Client: The surface this antibody Fv covers is a patch of strands and loops on a YdhG-like domain-containing protein from Dysgonomonas.

Target: MELRPIDSYFLQHNDHINVCLQFLRQHILNLDENISESWKYEMPFFVYKKQMCCYLWVHKKLNQPYIGIVEGALVNNPALIQEGRARMKILLINPYEDLPMETINDILQQMLAIYKK

Starting design: VH: DVQLQESGPSLVKPSQTLSLTCSVTGDSLSSFVQSWIRKFPGNRLEYMGYVMLSDKTNYNPSLKSRISITRDTSKNQYYLDLNSVTTEDTATYYCANLLTPYWGQGTLVTVSA VL: DIVLTQSPATLSVTPGNSVSLSCRASQSDDIWIHWYQQKSHESPRLLIKADYSRASGIPSRFSGSGSGTDFTLSINSVETEDFGMYFCQQGSSDHLTFGGGTKLEIK

The two are predicted to dock like this:
């Protein structure tokens, strides 16, 4: 039996990046019972009631996992990077260090509040 | 402000390659997947395909043998090449990001001898 | 692949009256339907998102609903600016598809 594309995505990187991405995947899914994952545009998106909230990716140039925040303009945290994006912002994660959970949780909770209204 | 602008020839002869450019300002190609859609004279819309952040592509199966979508992130542009065109390819071509969404203004391409 | 069938192809209405536009999906669970308006010589404009909420700047006379494979765009008290093409669109398959469109025109 072949893996679903979304499952294969979380297995295709080096061990440190895979572990980081798999942790973030589960953490985001656990934020709310209405969050689900979806394979859209060949990327793992996380969805609140048919609204795409965020996605997980690897920054090509920096080779770091990141959380992409779809409504990044509505989320306020100094760790978010815009890189010329008009609306979306990203949080880069160093997979070789302890994860910045306070920052991650602040960003994800602000994000979720946008959709729960 | 985000703008997508199509450019390229307005007239292409049958059997030639239709080549269009989408120029993006106010946003980065790194933030989205980039797509092409066309509208036929009878007002039917057809999704043509997209290029992903990884430079992989996903094409409408009806076009897969003839289409190529590429991008140049340094110019903030992406491109459509449609090979072996016929008069049936006469349409208004849009570049778009359907996630947000943002649409270009569209460019009419006529395929005629 | 999911086929979206829109009906009617053309709908004639006197301004001030209300209309409903239909979009039927050929099959599939988890259908995400968006509604677009396109006026002559303009780009498509998103009206109703898959969760039935209105896109930014869309008047409250536009609303969406759906059940199973049947989806509806309603326009209460049509205004002259509303005439044009209306498309439903889905993105639940590997590639996006559009319905054939409904032309809303003055009666």
């Amino acid at each position: 039996m072949e893996l679903r594309p979304i499952d294969s995505y979380f297995l295709q990187h080096n061990d440190h990046i895979n572990v980081c991405l798999q942790f973030l995947r589960q953490h985001i899914l656990n934020l709310d019972e209405n969050i689900s994952e979806s394979w859209k545009y060949e990327m793992p998106f996380f969805v609140y009631k048919k609204q795409m909230c965020c996605y997980l990716w690897v920054h090509k140039k920096l080779n770091q996992p990141y959380i992409g925040i779809v409504e990044g303009a509505l989320v306020n945290n100094p760790a978010l990077i815009q890189e010329g994006r008009a609306r979306m912002k990203i949080l880069l994660i160093n997979p070789y260090e302890d994860l910045p959970m306070e920052t991650i949780n602040d960003i994800l909770q602000q994000m979720l509040a946008i959709y729960k209204k | 402000d985000v703008q997508l602008q199509e450019s390229g020839p307005s007239l292409v002869k049958p059997s030639q390659t239709l080549s269009l450019t989408c120029s993006v300002t106010g946003d980065s190609l790194s933030s989205f997947v980039q797509s092409w859609i066309r509208k036929f004279p009878g007002n039917r819309l057809e999704y043509m395909g997209y290029v992903m952040l990884s430079d992989k592509t996903n094409y409408n199966p009806s076009l897969k043998s003839r289409i190529s979508i590429t991008r140049d992130t340094s110019k903030n542009q992406y491109y459509l090449d449609l090979n072996s065109v016929t008069t049936e390819d006469t349409a208004t071509y849009y570049c778009a990001n359907l996630l947000t969404p943002y649409w270009g203004q569209g460019t009419l391409v006529t395929v005629s001898a | 692949d999911i086929v979206l069938t829109q009906s009617p192809a053309t709908l004639s209405v006197t301004p001030g009256n209300s209309v409903s536009l239909s979009c039927r999906a050929s099959q599939s669970d988890d259908i995400w339907i968006h509604w677009y308006q396109q006026k002559s010589h303009e780009s498509p404009r998103l009206l109703i998102k898959a969760d039935y909420s209105r896109a930014s700047g869309i008047p409250s006379r536009f609303s969406g609903s759906g059940s199973g494979t049947d989806f509806t765009l309603s326009i209460n008290s049509v205004e002259t600016e509303d005439f044009g093409m209306y498309f439903c669109q889905q993105g639940s398959s590997d590639h996006l598809t559009f319905g054939g469109g409904t032309k809303l025109e003055i009666k």

Numbering runs sequentially along each chain. How do the two meet?

Consultant: The heavy chain covers target Y41, M43, W57 and the G84 to M88 loop, while the light chain sits by target K50 and Q51. All structures and outcomes here are computed predictions, unchecked by experiment.

Client: With that design as the baseline, does heavy-chain N58G with light-chain S92E gain or lose affinity?

Consultant: It loses a great deal of predicted affinity. Heavy-chain N58 has no lasting contact, and light-chain S92 only grazes target K40. The candidate has no reliable placement, so contacts cannot explain the loss.

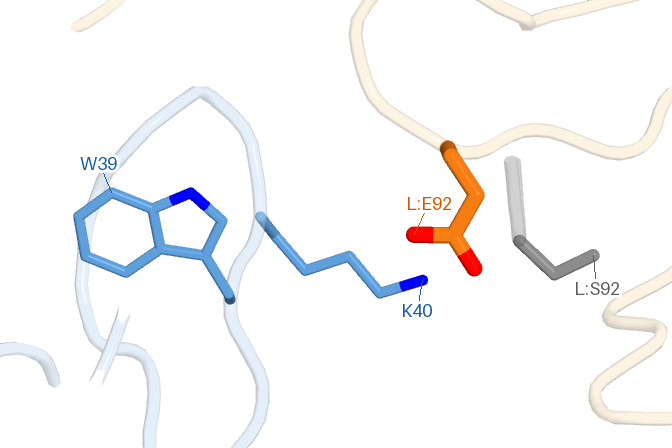
Light-chain S92E overlaid on the baseline pose near target W39 and K40, with the old side chain gray, the new one orange and target residues blue. These views use one predicted model apiece and draw its polar contacts as dashes; the text counts only contacts that most of the models share.

Client: How does heavy-chain G26I with light-chain A50L affect the thermodynamic favourability of binding?

Consultant: It goes down sharply in the prediction. Heavy-chain G26 skims target G84 and A86, and light-chain A50 skims target K50. Larger side chains may crowd these margins, but the candidate's placement is too uncertain to tell.

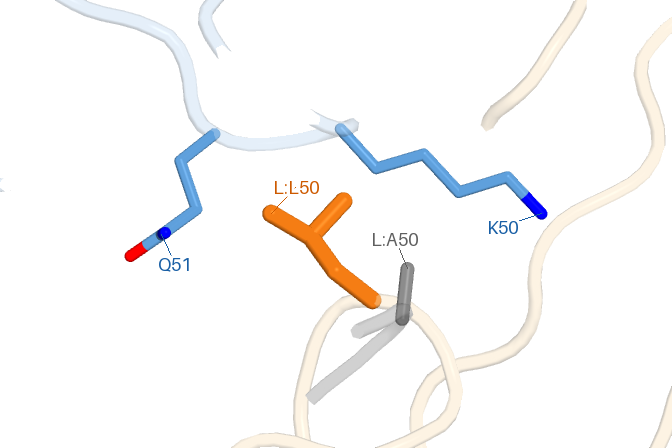
Light-chain A50L overlaid on the baseline pose near target K50 and Q51.

Client: Would heavy-chain L53I/L99S/Y102G be a gain or a loss?

Consultant: A large predicted loss. Heavy-chain L53 rests against target M43 and W57, heavy-chain L99 against target M52 and M88, and heavy-chain Y102 brushes target A86. No dependable arrangement emerges, perhaps because two hydrophobic contact sites are disturbed together.

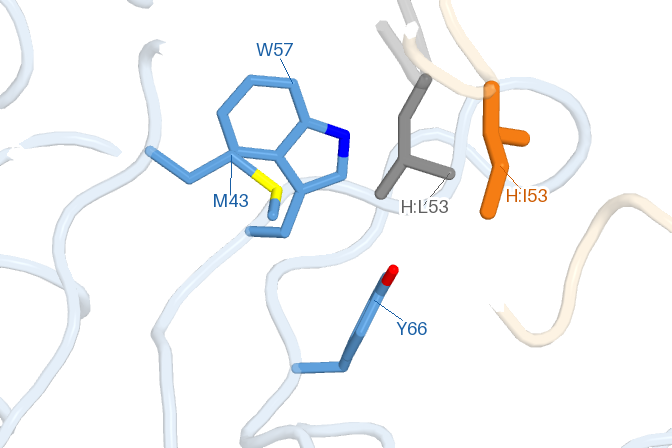
Heavy-chain L53I overlaid on the baseline pose near target M43, W57 and Y66.

Client: Is heavy-chain S31I/L53A bad news for binding?

Consultant: Yes, the prediction is very bad news. Heavy-chain S31 lies against target R85, whose charge isoleucine cannot complement, and alanine offers target M43 and W57 less surface than leucine. Either could matter, as the new complex is unresolved.

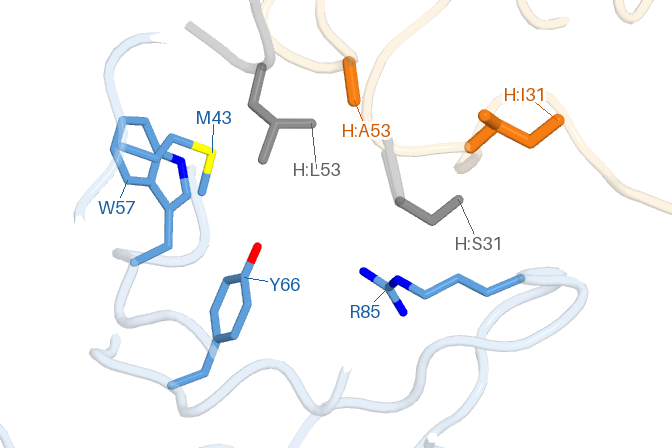
Heavy-chain S31I/L53A near target M43, W57, Y66 and R85.

Client: Should heavy-chain S28G with light-chain G91S be considered a gain-of-binding candidate?

Consultant: No, it is expected to lose heavily and finds no settled position. Heavy-chain S28 shares a backbone-to-backbone hydrogen bond with target G84, and light-chain G91 grazes target K40. Moving glycines changes loop flexibility, a possible cause.

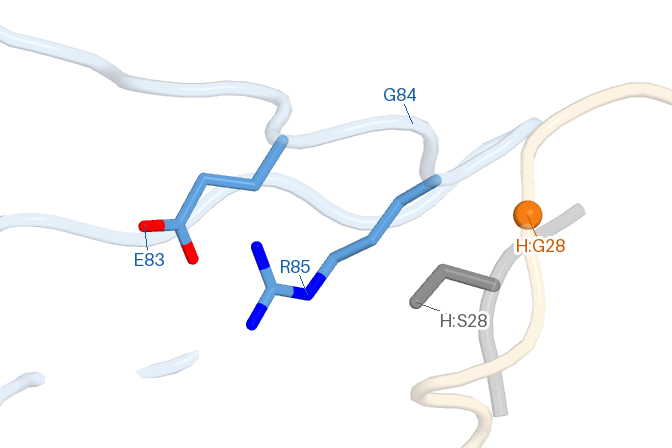
Heavy-chain S28G overlaid on the baseline pose near target E83, G84 and R85.

Client: Does heavy-chain Y50V with light-chain D51N gain or lose affinity?

Consultant: It loses much of its modelled affinity. Heavy-chain Y50 leans on target Y41, and light-chain D51 hydrogen-bonds to target Q51. The edits remove an aromatic ring and a charge, though without a trustworthy structure neither can be singled out.

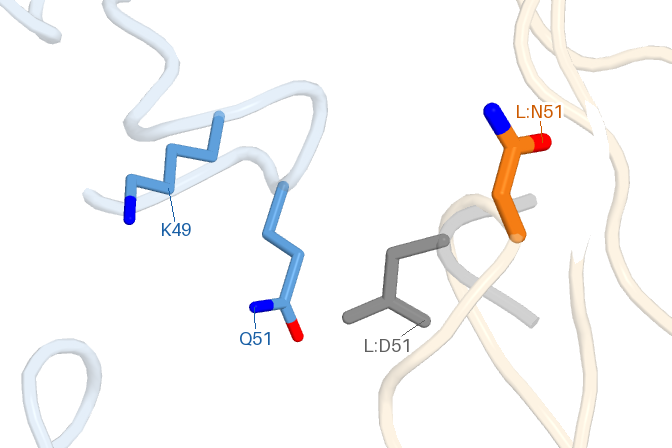
Light-chain D51N near target K49 and Q51.

Client: How does heavy-chain L53I with light-chain D51A affect the favourability of binding?

Consultant: The computed favourability falls steeply, again without a clear placement. Isoleucine branches closer to the backbone than leucine and may fit target M43 and W57 poorly, while alanine's side chain cannot hydrogen-bond to target Q51.

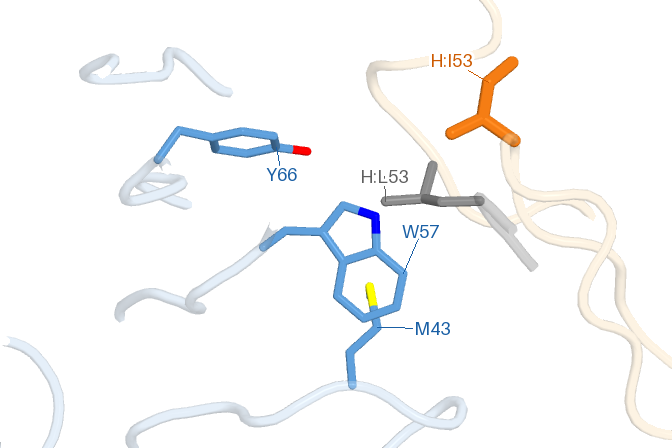
Heavy-chain L53I overlaid on the baseline pose near target M43, W57 and Y66.

Client: Would heavy-chain L99I with light-chain I31L/S92E be a gain or a loss?

Consultant: A predicted gain, and this becomes the baseline. Heavy-chain I99 keeps target M52 and M88, adds target Y41, and bonds through its backbone to target R87. Light-chain L31 preserves the backbone hydrogen bond to target K50. Light-chain E92 now lies against target K40, a suitable neighbour for an acid, and its backbone bonds to target Y41.

Elsewhere, light-chain D30 gains a salt bridge to target K50, while heavy-chain D55 loses one to target K60. The edits share the credit, but S92E, present in an earlier loss, is evidently tolerable in this company.

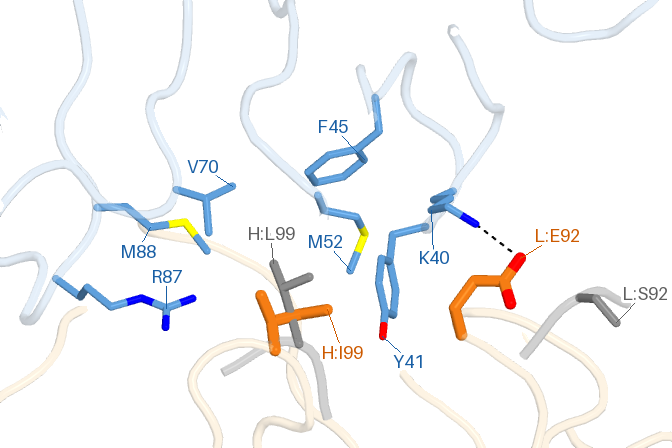
Heavy-chain L99I and light-chain S92E near target K40, Y41, F45, M52, V70, R87 and M88.

Client: Is heavy-chain L98T with light-chain S93D bad news for binding?

Consultant: No, it is good news in the prediction, and both edits join the baseline. Light-chain D93 keeps serine's contacts with target K40 and Y41 and adds a hydrogen bond to the latter's backbone, for which a carboxylate is a good acceptor. Heavy-chain 98 holds no stable contact before or after. Heavy-chain D55 regains target K60, and heavy-chain K56 forms a salt bridge with target E42.

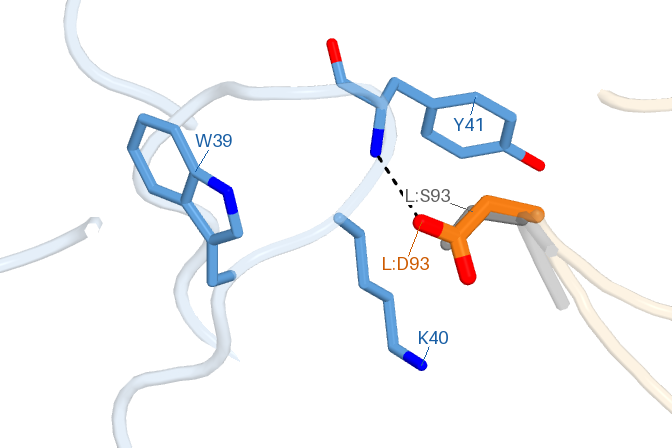
Light-chain S93D near target W39, K40 and Y41.

Client: Should heavy-chain Y50F with light-chain D30E/A50E count as a gain of binding?

Consultant: No, predicted binding drops a long way. Heavy-chain F50 still meets target Y41 and light-chain E50 still meets target K50, but light-chain E30 loses aspartate's salt bridge to that lysine. Light-chain D93 also cedes its target Y41 bond to light-chain D94. Acid placement seems to matter more than added charge.

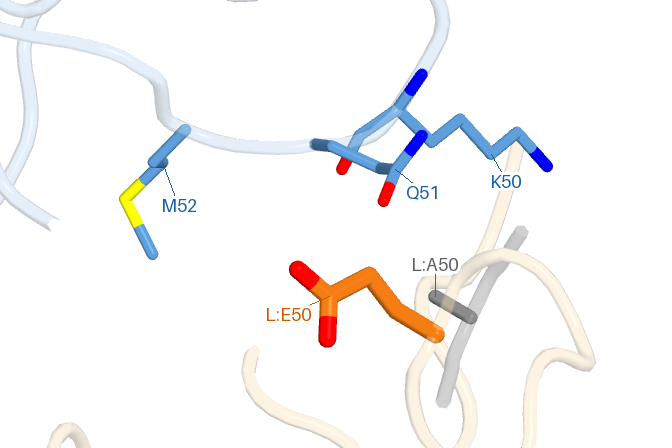
Light-chain A50E near target K50, Q51 and M52.

Client: Does heavy-chain L29V/S31E gain or lose affinity?

Consultant: It gains predicted affinity and becomes the baseline. Where serine simply rested against target R85, heavy-chain E31 adds a salt bridge, which plausibly outweighs the like charge of nearby target E83. Heavy-chain 29 makes no lasting contact either way, though it could contribute indirectly.

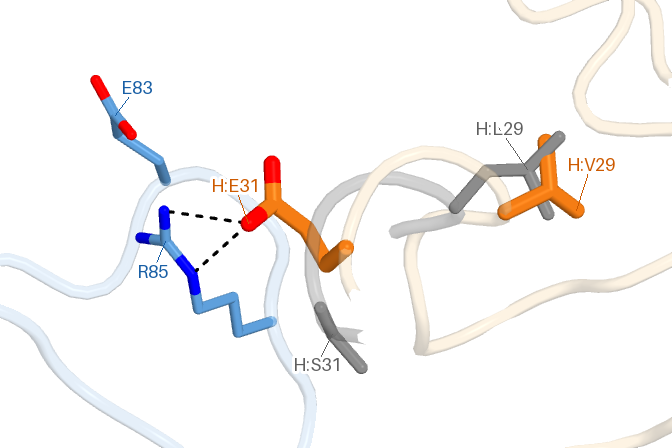
Heavy-chain L29V/S31E near target E83 and R85.

Client: How does heavy-chain Y50F with light-chain L31V affect the favourability of binding?

Consultant: It is predicted to go down. Heavy-chain F50 retains target Y41, and light-chain V31 retains the backbone bond to target K50. Light-chain W32 slips off target K40, but otherwise the contacts explain little.

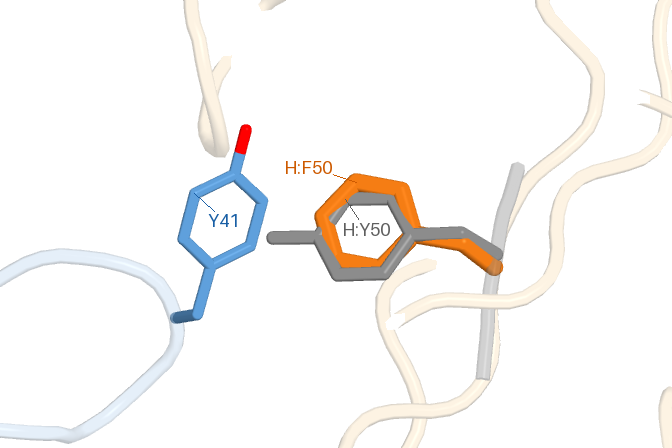
Heavy-chain Y50F near target Y41.

Client: Would heavy-chain E31D with light-chain E92S be a gain or a loss?

Consultant: A modelled loss. Heavy-chain D31 keeps the salt bridge to target R85 and avoids target E83. However, light-chain S92 only grazes target K40, giving up glutamate's contact with target M52 and the backbone bond to target Y41. Heavy-chain I99 and T100 also lose their bonds to target R87. The reversion looks the likelier cause, though it is not isolated.

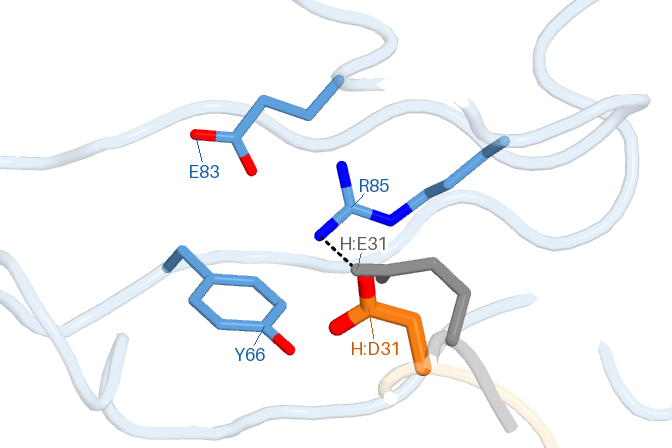
Heavy-chain E31D near target Y66, E83 and R85.

Client: Is heavy-chain Y50D/D55Y/T100S bad news for binding?

Consultant: Yes, the predicted loss is severe, with no credible placement. The edits remove the ring against target Y41 and the acid paired with target K60, both plausible costs. They also alter the residue whose backbone bonds to target R87.

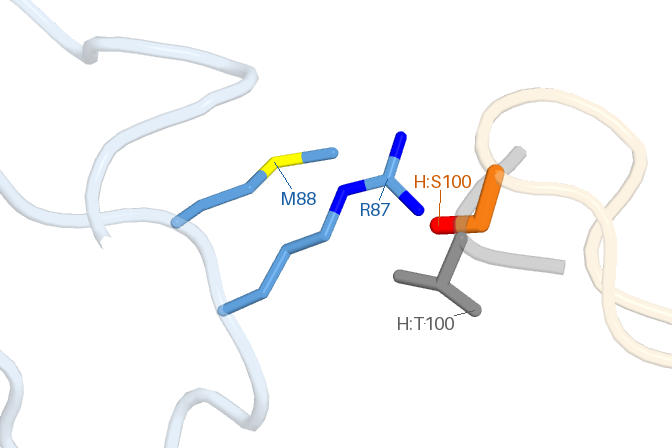
Heavy-chain T100S near target R87 and M88.

Client: Should heavy-chain L53W with light-chain L31Y count as a gain of binding?

Consultant: No, it is expected to bind far more weakly. Heavy-chain W53 adds target Y55 to leucine's contacts with target M43 and W57, light-chain Y31 keeps its backbone bond to target K50, and light-chain E92 gains a salt bridge to target K40. Yet heavy-chain F32, S54 and D55 lose target Y41, W57 and K60, respectively. The extra bulk may displace neighbouring residues.

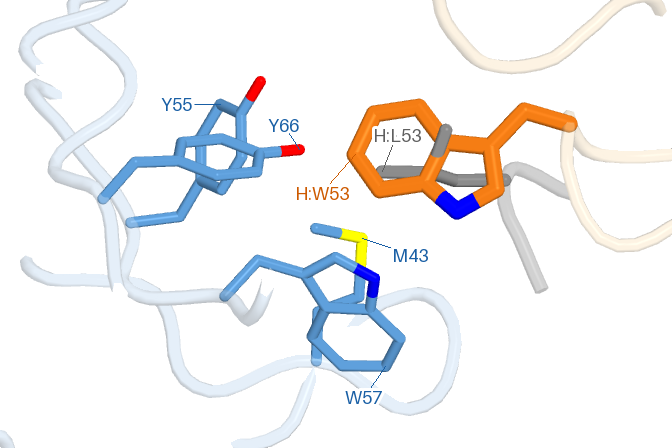
Heavy-chain L53W near target M43, Y55, W57 and Y66.

Client: Does heavy-chain F32I with light-chain E92S/H95L gain or lose affinity?

Consultant: It loses computed affinity. Heavy-chain F32 nestles among target Y41, M43, F45 and M88, whereas isoleucine holds none of them. Light-chain S92 again gives up glutamate's contacts, and light-chain D93 loses its bond to target Y41. Light-chain 95 has no stable contact either way. Heavy-chain I99 picks up target F45, apparently without compensating.

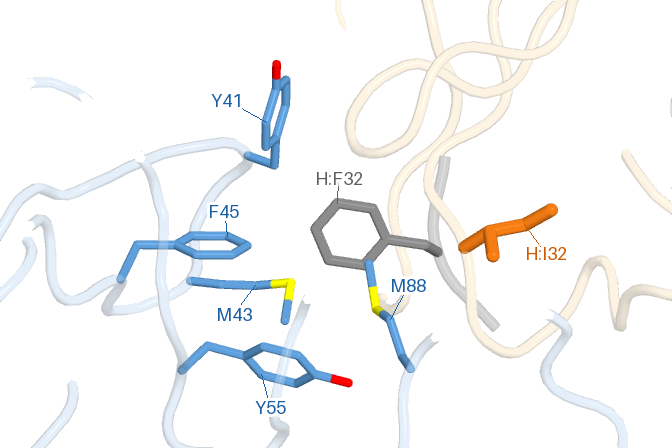
Heavy-chain F32I near target Y41, M43, F45, Y55 and M88.

Client: How does heavy-chain F32D/Q34W affect the favourability of binding?

Consultant: It goes up in the prediction, and both edits are kept. Heavy-chain D32 retains only target M88 of phenylalanine's partners, and heavy-chain 34 makes no lasting contact before or after. Heavy-chain T98 now reaches target Y41, and heavy-chain I99 reaches target F45 and V70 while leaving target M52. Both backbone bonds to target R87 disappear. CDR-H3 may be settling onto the hydrophobic surface the ring vacates, but this does not show that aspartate itself helps.

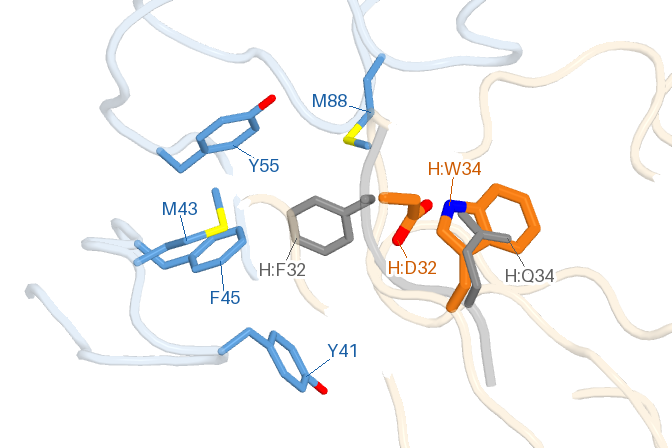
Heavy-chain F32D/Q34W near target Y41, M43, F45, Y55 and M88.

Client: Which design is best overall?

Consultant: That last candidate, with a confidently modelled interface and far better predicted binding than the start. It carries heavy-chain L29V/S31E/F32D/Q34W/L98T/L99I and light-chain I31L/S92E/S93D.

Final design: VH: DVQLQESGPSLVKPSQTLSLTCSVTGDSVSEDVWSWIRKFPGNRLEYMGYVMLSDKTNYNPSLKSRISITRDTSKNQYYLDLNSVTTEDTATYYCANTITPYWGQGTLVTVSA VL: DIVLTQSPATLSVTPGNSVSLSCRASQSDDLWIHWYQQKSHESPRLLIKADYSRASGIPSRFSGSGSGTDFTLSINSVETEDFGMYFCQQGEDDHLTFGGGTKLEIK

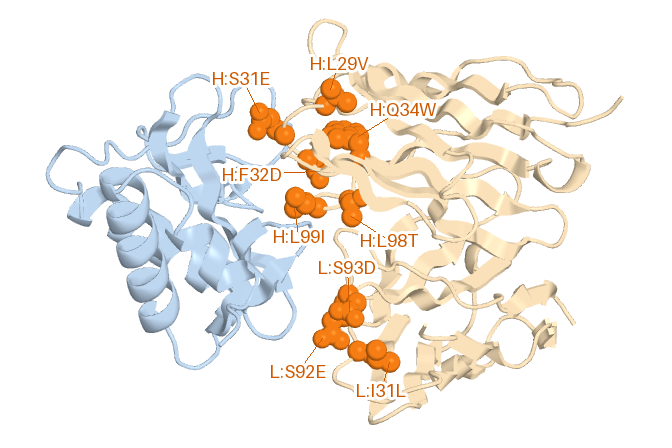
The whole final complex, with the target pale blue, the binder pale orange and side chains that differ from the start as orange spheres.

Client: What does this target want from a binder?

Consultant: The predictions favour hydrophobic contact ringed by well-placed charges, although no edit is tested alone. On the heavy chain, they favour tyrosine at 50 against target Y41, leucine at 53 against target M43 and W57, and isoleucine at 99 against target F45, V70 and M88. Light-chain W32 covers target K40, V47, K50 and M52.

Around these, heavy-chain E31 and D55 pair with target R85 and K60, heavy-chain K56 with target E42, and light-chain D30 with target K50. Heavy-chain D27 and S28 bond to the target backbone at A86 and G84, and light-chain D51 bonds to target Q51. Acids also suit light-chain 92 to 94, beside target K40 and Y41, with D94 making the final design's bond to the Y41 backbone.

The predictions argue against replacing heavy-chain Y50 or L53 or light-chain D51, enlarging light-chain A50, or returning light-chain E92 to serine. Every candidate with such an edit is predicted to bind more weakly, even when the replacement looks chemically conservative.